# Exploring a nanobody interface, one substitution at a time

The target is 2-amino-4-hydroxy-6-hydroxymethyldihydropteridine diphosphokinase from a Chloroflexota bacterium.

Target sequence: MVEAYLGLGSNLGDRAANLWEAVRRLHRAPDCSVERVSRLYETEPVGPVRQTWFLNAVIAVETMLSPLELLNTVKAIEHDMGRPAEGAAERWGPRVIDIDVLLYGEAEVLSDALVVPHPELWNRRFVLAPLQDVLPAGALAERAHARLREIGELPVVRLRAPGSPVDRV

Starting nanobody binder, numbered sequentially along the chain: QVQLQESGGGLVQPGGSLRLSCAASGSVENIISIGWYRQVPGKERELVATIFHGDMTFFADSARGRFTISRGNAKNTVYLQMNNLKPEDTAVYYCWSLQLTDVITQTWGQGTQVTVSS

Structure prediction before any mutation:
Amino acid sequence: MVEAYLGLGSNLGDRAANLWEAVRRLHRAPDCSVERVSRLYETEPVGPVRQTWFLNAVIAVETMLSPLELLNTVKAIEHDMGRPAEGAAERWGPRVIDIDVLLYGEAEVLSDALVVPHPELWNRRFVLAPLQDVLPAGALAERAHARLREIGELPVVRLRAPGSPVDRV
Amino acid sequence: QVQLQESGGGLVQPGGSLRLSCAASGSVENIISIGWYRQVPGKERELVATIFHGDMTFFADSARGRFTISRGNAKNTVYLQMNNLKPEDTAVYYCWSLQLTDVITQTWGQGTQVTVSS
């Protein structure tokens, strides 16, 4: 069993329901078990066509899957939940769900298909903020905290209040 | 189905302590997170502390260092020990749980009032 960390994002429809459906599918996937779920965060959109803020979270998953098998599982879930095909006319549009493999235990994976730790992990506020909720105390959590302070305040990432009628947790 | 019942709220002076209890019943084996939120009138509920599977804990910044969260002997009871209480800790405290079955559900208790006032 290895503990992997996955980043989740949605900016289409009922964003919280989309995140929870992704969590459910990951928990039900063979050889996967969701162990921890972060708080939900709203993230300011970037790019010319996006008008809706993202809802983001990070989860900790125990898995027997290899890094590539986990990636394939993630891709299947994204596809089944309706991610636009790469290069489609909606590449800048709203997304039902994005799932990124951020960390896979202490492994380093460098391949055409997958890079772990995720190449942008240390540069994305919408990853670092929720990642702190689910990392065990220790050097990695301290690094995430320190890095979040270093990289500035934009794009805006703010904690989502759980009382929202649409996106309750 | 999970049911949650809180107890232990009350009036306390600044610097004082309270211990909240949350008793979980029903399908408790499906709980993956259980903990405490609080709500000040006119504001959204905010996380105070969570205990995850494997007894890992998380605390919001406002609680870190002053509060602890633990399970009782039967593991169906969760305690929030609140020390060095401040007037800004005044709120209704809710036990909360997240269940992972064929669907994801969350359950809230009815709440217990904590008032920190001289």
């Amino acid at each position: 069993m290895v503990e992997a960390y996955l980043g989740l994002g949605s900016n289409l429809g009922d964003r919280a329901a989309n995140l929870w459906e992704a969590v459910r599918r990951l928990h039900r996937a063979p050889d996967c078990s969701v162990e921890r779920v972060s708080r939900l965060y709203e993230t300011e959109p970037v790019g010319p066509v996006r008008q809706t803020w993202f809802l983001n979270a990070v989860i900790a998953v125990e898995t027997m899957l290899s890094p590539l098998e986990l990636l394939n599982t993630v891709k299947a879930i994204e596809h089944d939940m309706g991610r636009p095909a790469e290069g489609a006319a909606e590449r800048w549009g709203p997304r039902v769900i994005d799932i990124d493999v951020l960390l896979y235990g202490e492994a380093e994976v460098l391949s055409d298909a997958l890079v772990v730790p995720h190449p942008e992990l240390w540069n994305r506020r919408f990853v670092l903020a929720p990642l702190q909720d689910v990392l065990p105390a220790g050097a990695l959590a301290e690094r995430a905290h320190a890095r979040l302070r270093e990289i500035g305040e934009l794009p805006v990432v703010r904690l989502r209040a759980p009382g929202s009628p649409v996106d309750r947790v | 189905q999970v049911q949650l019942q809180e107890s232990g709220g009350g009036l306390v002076q600044p610097g004082g302590s309270l211990r909240l209890s949350c008793a979980a019943s029903g399908s408790v084996e499906n709980i993956i997170s259980i903990g405490w939120y609080r709500q000040v009138p006119g504001k959204e509920r905010e996380l105070v502390a969570t205990i995850f599977h494997g007894d890992m804990t998380f605390f919001a910044d406002s609680a870190r260092g002053r509060f602890t969260i633990s399970r009782g002997n039967a593991k169906n009871t969760v305690y929030l020990q609140m020390n060095n209480l401040k007037p800004e800790d005044t709120a209704v405290y809710y036990c909360w749980s997240l269940q992972l079955t064929d669907v994801i559900t969350q359950t809230w208790g009815q709440g217990t009032q904590v008032t920190v006032s001289s």

Every structure and outcome here comes from computational prediction, and none has been measured in an experiment.

## 1. Isoleucine in place of Leu98

Leu98, in the binder's CDR3 loop, only grazes the target's Val37. Which binds more tightly, the isoleucine variant or the starting design?

Prediction: The starting design, by a wide margin.

The variant has no reliable placement on the target. Isoleucine branches closer to the backbone and may disturb the loop, though leucine's faint contact does not explain so large a loss.

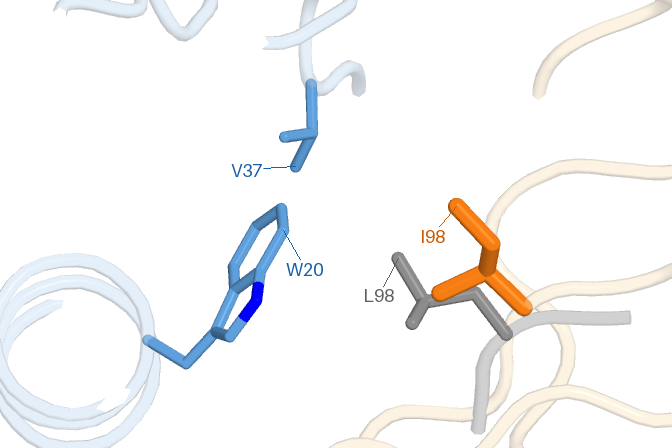
Isoleucine in place of Leu98 near target Trp20 and Val37, with the old side chain gray, the new one orange and target residues blue. Each close-up shows one of several predicted models, with close polar atoms joined by dashes; the discussion ignores those that don't recur across predictions.

## 2. Tyrosine in place of Met56

Met56, in the binder's CDR2 loop, rests against the target's Arg36, Val134, Leu135 and Pro136. Does tyrosine here affect binding?

Prediction: It seems to, and binding weakens sharply.

No convincing complex emerges. Flexible methionine probably follows this largely nonpolar surface in a way that a rigid ring cannot.

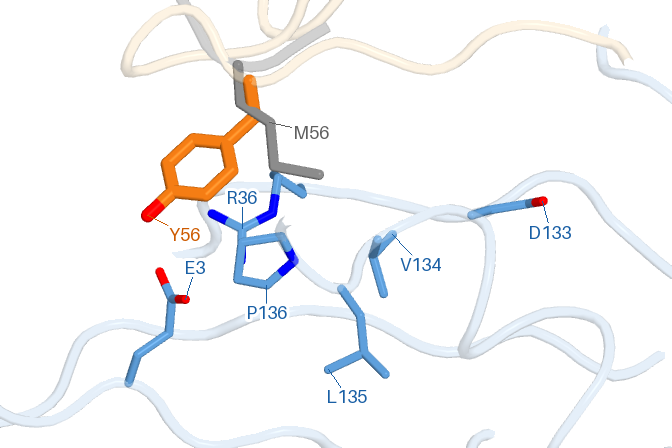
Tyrosine in place of Met56, with target Arg36, Val134, Leu135 and Pro136.

## 3. Tryptophan in place of Phe58

Phe58 in CDR2 lies against the target's Arg39, Gln132 and Asp133. What is the expected outcome of the larger tryptophan?

Prediction: Probably unchanged binding, so phenylalanine stays.

Tryptophan still touches Arg39 and Asp133, and it hydrogen bonds to the backbone of Gln132. The extra bulk appears tolerated, but the bond brings no evident gain.

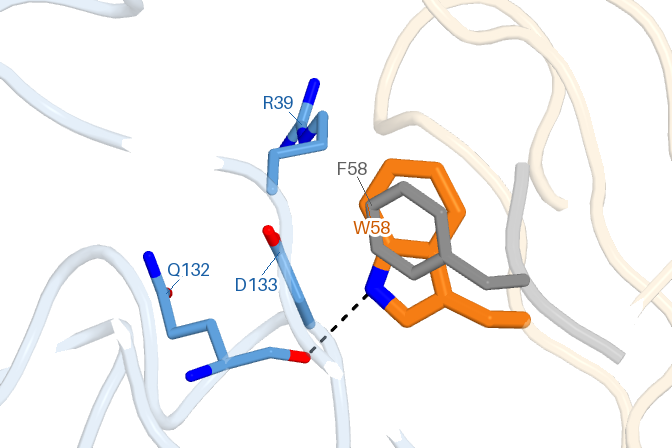
Tryptophan in place of Phe58, with target Arg39, Gln132 and Asp133.

## 4. Glutamate in place of Asp102

Asp102 in CDR3 forms a salt bridge with Arg28, on a target helix. How does a longer acidic side chain alter the interaction?

Prediction: It leaves the interaction essentially unaltered, and aspartate stays.

Glutamate makes the same salt bridge. The flexible arginine can presumably meet a negative charge at either length.

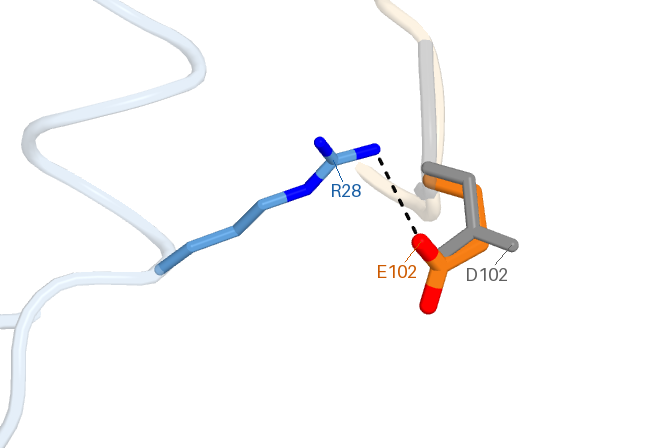
Glutamate in place of Asp102, with target Arg28.

## 5. Aspartate in place of Phe58

This substitution puts a small acid where the binder's ring meets target Arg39, Gln132 and Asp133. Does the variant or the starting design bind more tightly?

Prediction: The starting design, by far.

The variant cannot be placed with confidence. Although Arg39 offers a positive charge, repulsion from Asp133 and the loss of nonpolar packing may outweigh it.

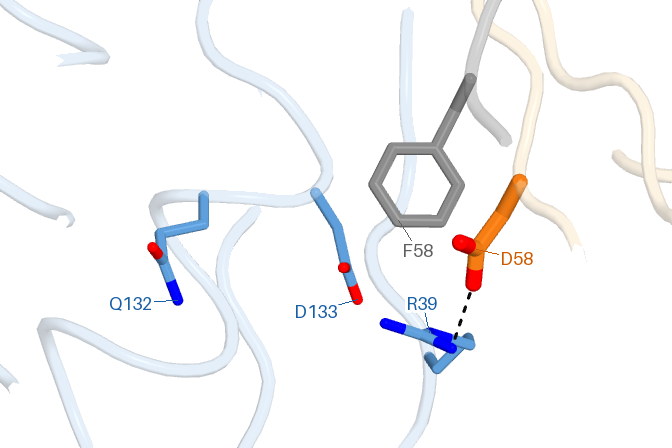
Aspartate in place of Phe58, with target Arg39, Gln132 and Asp133.

## 6. Proline in place of Asp102

Proline removes the binder's acidic partner for target Arg28. Does that affect binding?

Prediction: Apparently so, with much weaker binding.

The model finds no dependable binding arrangement. Proline cannot form the salt bridge and also restricts the backbone, and either could be responsible.

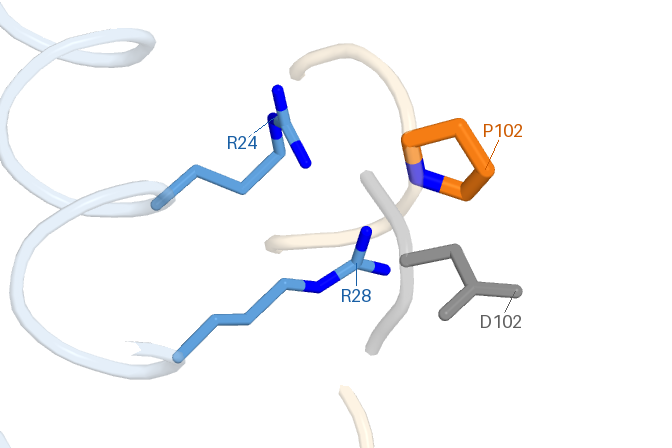
Proline in place of Asp102, with target Arg24 and Arg28.

## 7. Asparagine in place of Asp102

Asparagine keeps roughly the shape of the binder's aspartate, without the charge that pairs with target Arg28. What outcome should we expect?

Prediction: Probably greatly diminished binding.

Again there is no trustworthy pose. With glutamate tolerated and both neutral replacements failing, negative charge looks like the feature the starting design needs here.

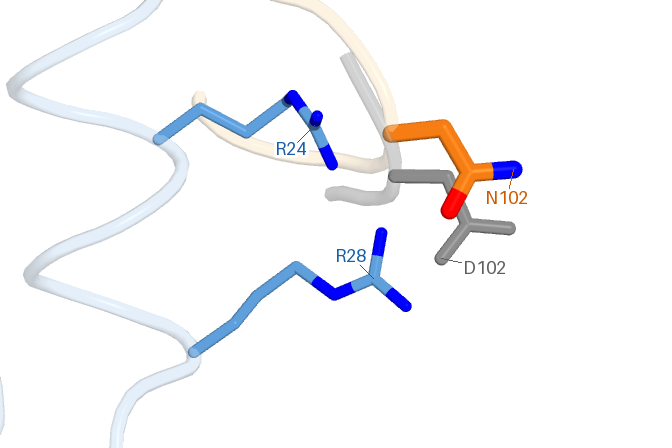
Asparagine in place of Asp102, with target Arg24 and Arg28.

## 8. Tyrosine in place of Phe52

Phe52 in CDR2 leans on Arg36, in a target strand. How does adding a hydroxyl to the ring alter the interaction?

Prediction: The interaction is diminished.

Tyrosine keeps the Arg36 contact and hydrogen bonds to the backbone of target Asp133. Stripping water from the hydroxyl may cost more than that bond returns.

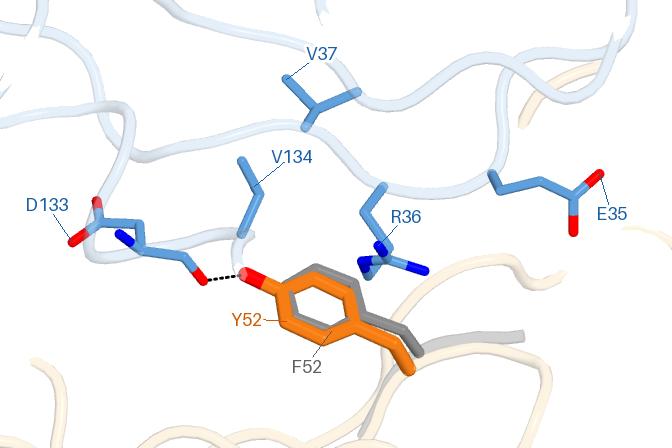
Tyrosine in place of Phe52, with target Arg36, Val37 and Asp133.

## 9. Phenylalanine in place of Ile32

Ile32, in the binder's CDR1 loop, just brushes the target's Glu35 and Val37. Which binds more tightly, the phenylalanine variant or the starting design?

Prediction: The starting design, and the gap is large.

The variant's position on the target is uncertain. The ring may not fit in this arrangement, but there are no reliable contacts to confirm that.

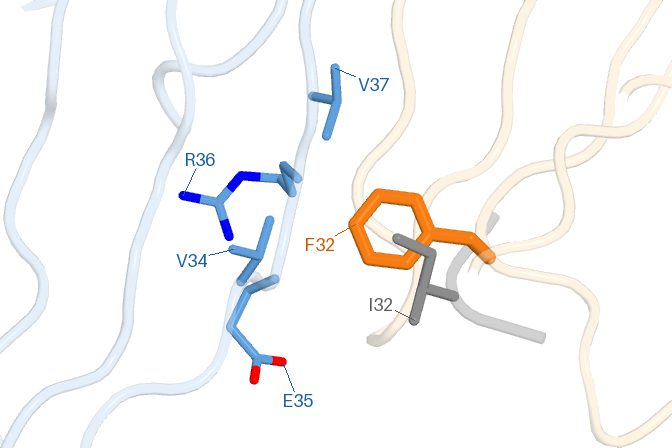
Phenylalanine in place of Ile32, with target Val34, Glu35, Arg36 and Val37.

## 10. Glutamate in place of Gln106

Gln106 in CDR3 makes glancing contact with the target's Arg168. Does a negative charge here affect binding?

Prediction: It seems to, and binding falls steeply.

No credible complex results, and the original contact does not explain why. A nearby arginine is evidently no guarantee that an acid will help.

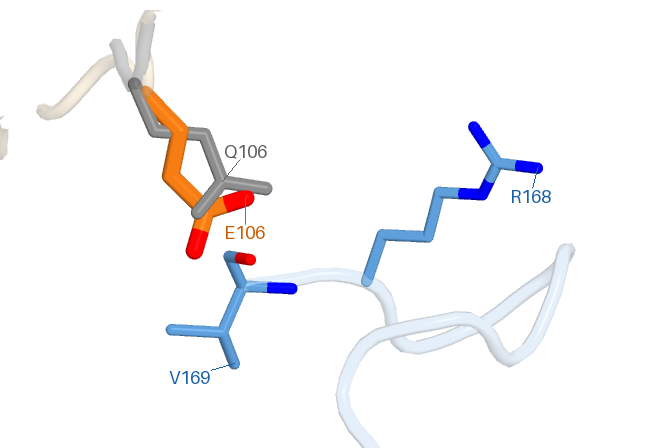
Glutamate in place of Gln106, with the variant laid onto the earlier pose beside target Arg168 and Val169.

## 11. Leucine in place of Phe58

Leucine offers a smaller nonpolar side chain where the binder's ring touches target Arg39, Gln132 and Asp133. What is the expected outcome?

Prediction: Probably greatly improved binding, making this the best design so far.

Leucine packs against Asp133 alone, so added contact does not explain the gain. Given the tryptophan and aspartate results, a compact, uncharged side chain may let the surrounding interface settle better. Leu58 is carried forward.

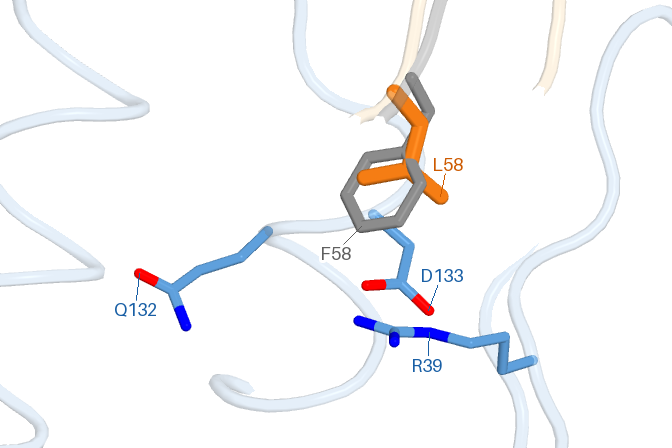
Leucine in place of Phe58, with target Arg39, Gln132 and Asp133.

## 12. Tryptophan in place of Met56

In the Leu58 design, the binder's Met56 still lies along target Arg36, Val134, Leu135 and Pro136. How does tryptophan alter the interaction?

Prediction: The interaction is severely diminished.

The variant lacks a well-defined pose. As with tyrosine, a bulky ring seems a poor match for the surface that methionine follows.

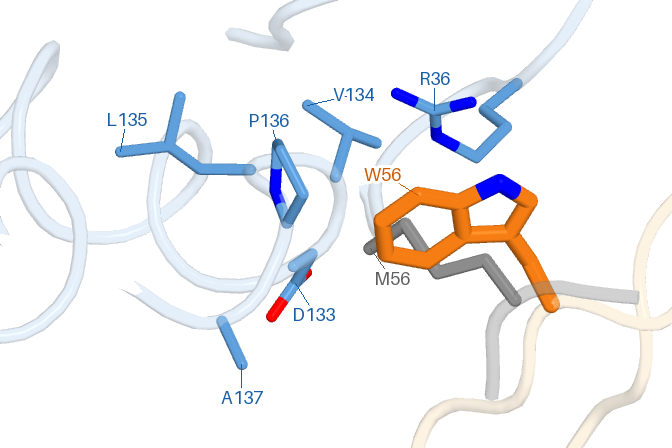
Tryptophan in place of Met56, with target Arg36, Val134, Leu135 and Pro136.

## 13. Tyrosine in place of Met56, alongside Leu58

Tyrosine again replaces the methionine touching target Arg36, Val134, Leu135 and Pro136. Which binds more tightly, this variant or the best design so far?

Prediction: The best design so far, by a long way.

This time a pose emerges, with tyrosine touching Arg36 and Pro136 but missing Val134 and Leu135. That supports the idea that methionine reaches where rings cannot.

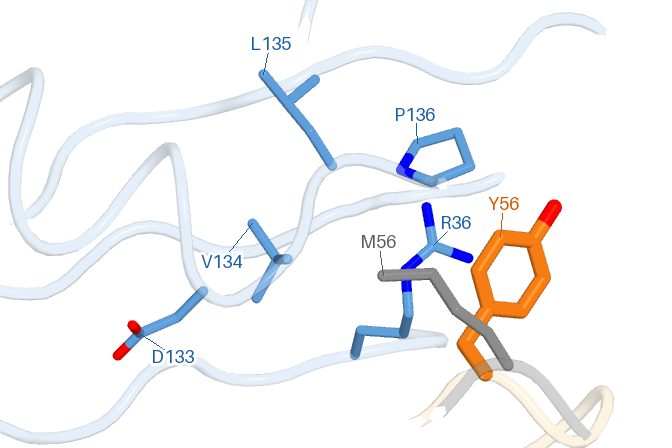
Tyrosine in place of Met56, with target Arg36 and Asp133 through Pro136.

## 14. Valine in place of Ile104

In the best design so far, Ile104 of CDR3 sits against Trp20 on a target helix. Does trimming it to valine affect binding?

Prediction: It seems to, and binding improves. Val104 is kept alongside Leu58.

Valine retains Trp20 and adds target Arg24, while the binder's His53 loses its hydrogen bond to target Glu35. The shorter side chain may let CDR3 sit more snugly against the helix.

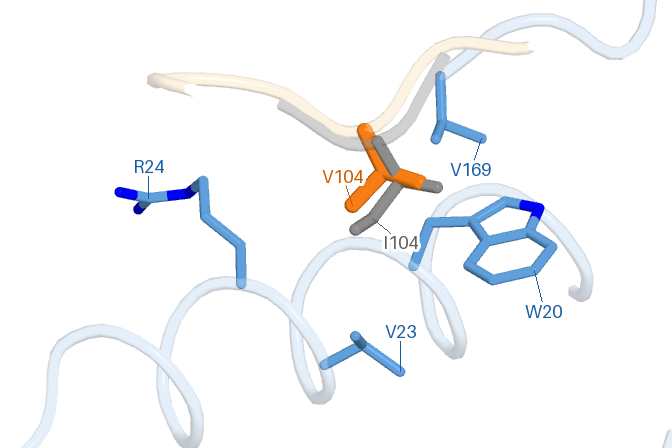
Valine in place of Ile104, with target Trp20, Val23 and Arg24.

## 15. Tyrosine in place of Phe52, alongside Leu58 and Val104

The binder's Phe52 still rests on target Arg36. What should we expect from tyrosine in this setting?

Prediction: Probably unchanged binding, so phenylalanine stays.

Tyrosine keeps Arg36 and hydrogen bonds to the target backbone at Val37 and Asp133, while the binder's Leu58 gains contact with target Arg39. These additions may only repay the cost of burying a hydroxyl.

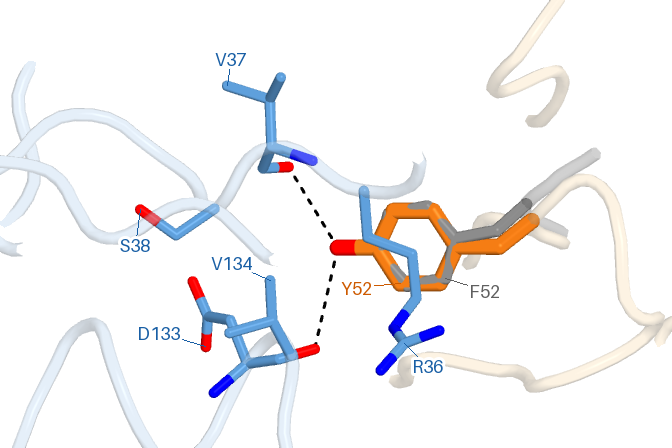
Tyrosine in place of Phe52, with target Arg36, Val37, Ser38 and Asp133.

## 16. Phenylalanine in place of Ile32, alongside Leu58 and Val104

The binder's Ile32 now skims target Val34, Glu35 and Val37. How does phenylalanine alter the interaction here?

Prediction: The interaction is enhanced, and Phe32 joins the best design so far.

The binder shifts, and the ring packs against target His27, Val34 and Val37. Binder Glu44 trades contact with target Ala161 for a salt bridge to Arg160, while binder Tyr37 and Phe52 pick up target Ala161 and Val37, respectively. The binder's Met56 lets go of target Val134 and Leu135.

This substitution fares very badly in step 9, so Leu58, Val104 or both may permit a pose with room for the ring.

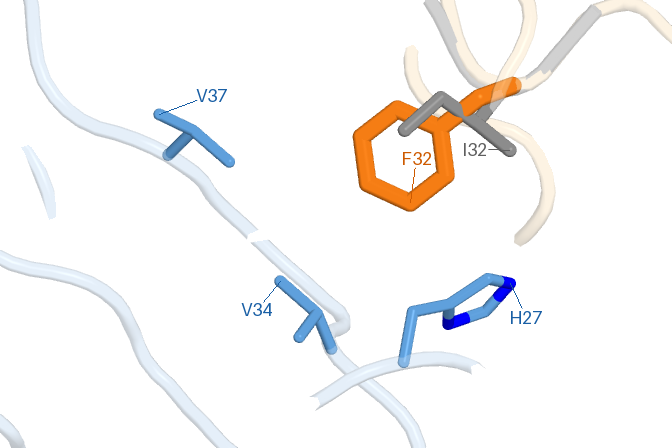
Phenylalanine in place of Ile32, with the old binder laid onto the new pose beside target His27, Val34 and Val37.

## 17. Tyrosine in place of Phe52, alongside Phe32, Leu58 and Val104

In the shifted pose, the binder's Phe52 touches target Arg36 and Val37. Which binds more tightly, the tyrosine variant or the best design so far?

Prediction: The best design so far does.

Tyrosine keeps Arg36 but exchanges packing against Val37 for a hydrogen bond to its backbone, and binder Leu58 loses contact with target Ser38. Once more, the hydroxyl seems to cost at least as much as it earns.

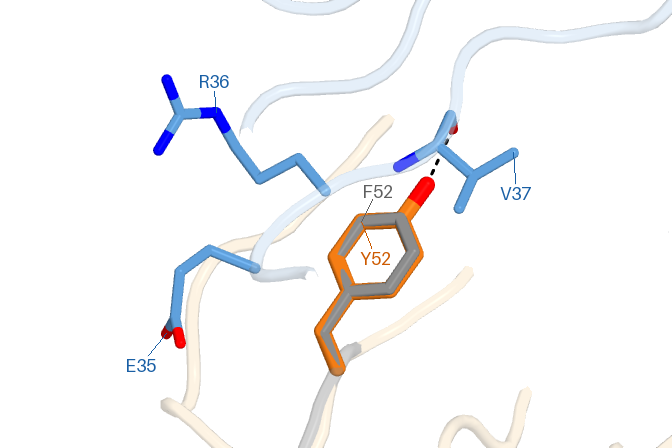
Tyrosine in place of Phe52, with target Glu35, Arg36 and Val37.

## What this target wants from a binder

The best design overall carries phenylalanine in place of Ile32, leucine in place of Phe58 and valine in place of Ile104. It has a confidently modelled interface and is predicted to bind far better than the starting design.

Final sequence: QVQLQESGGGLVQPGGSLRLSCAASGSVENIFSIGWYRQVPGKERELVATIFHGDMTLFADSARGRFTISRGNAKNTVYLQMNNLKPEDTAVYYCWSLQLTDVVTQTWGQGTQVTVSS

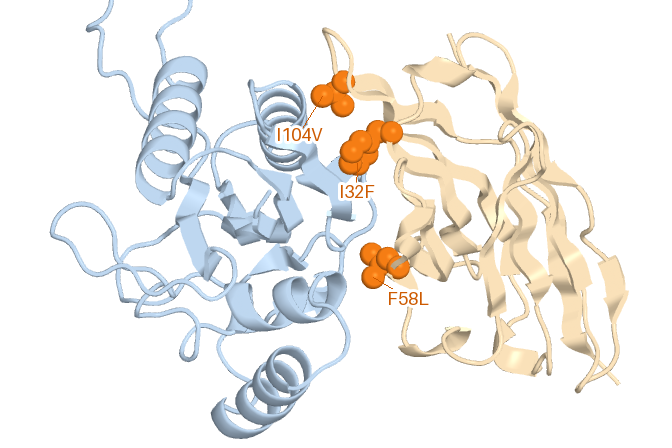
The whole final complex, with the target pale blue, the binder pale orange and the substituted side chains as orange spheres.

The predictions favor nonpolar side chains of well-matched size. The binder's Trp96, Leu98, Leu100 and compact Val104 cover the target helix from Trp20 to His27, and its Thr101 adds backbone hydrogen bonds to target Arg24 and Arg28. Along the target's Val34 to Val37 strand, the favored binder residues are phenylalanine at 52, flexible methionine at 56 and, once Leu58 and Val104 are present, phenylalanine at 32. Leucine is the best residue tried at 58, beside target Ser38 and Asp133. The binder's framework contributes too, with Tyr37 and Trp108 on target Pro162, Leu47 on target Arg39 and Glu44 paired with target Arg160.

On the binder, the predictions argue against rings at 56, tyrosine at 52, isoleucine at 98, aspartate at 58 and glutamate at 106. They favor an acid at 102 in the starting design, although its salt bridge is not among the final contacts. Extra hydrogen bonds at 52 and 58 bring no predicted gain, so shape appears to be the better guide, judged afresh as the rest of the binder changes.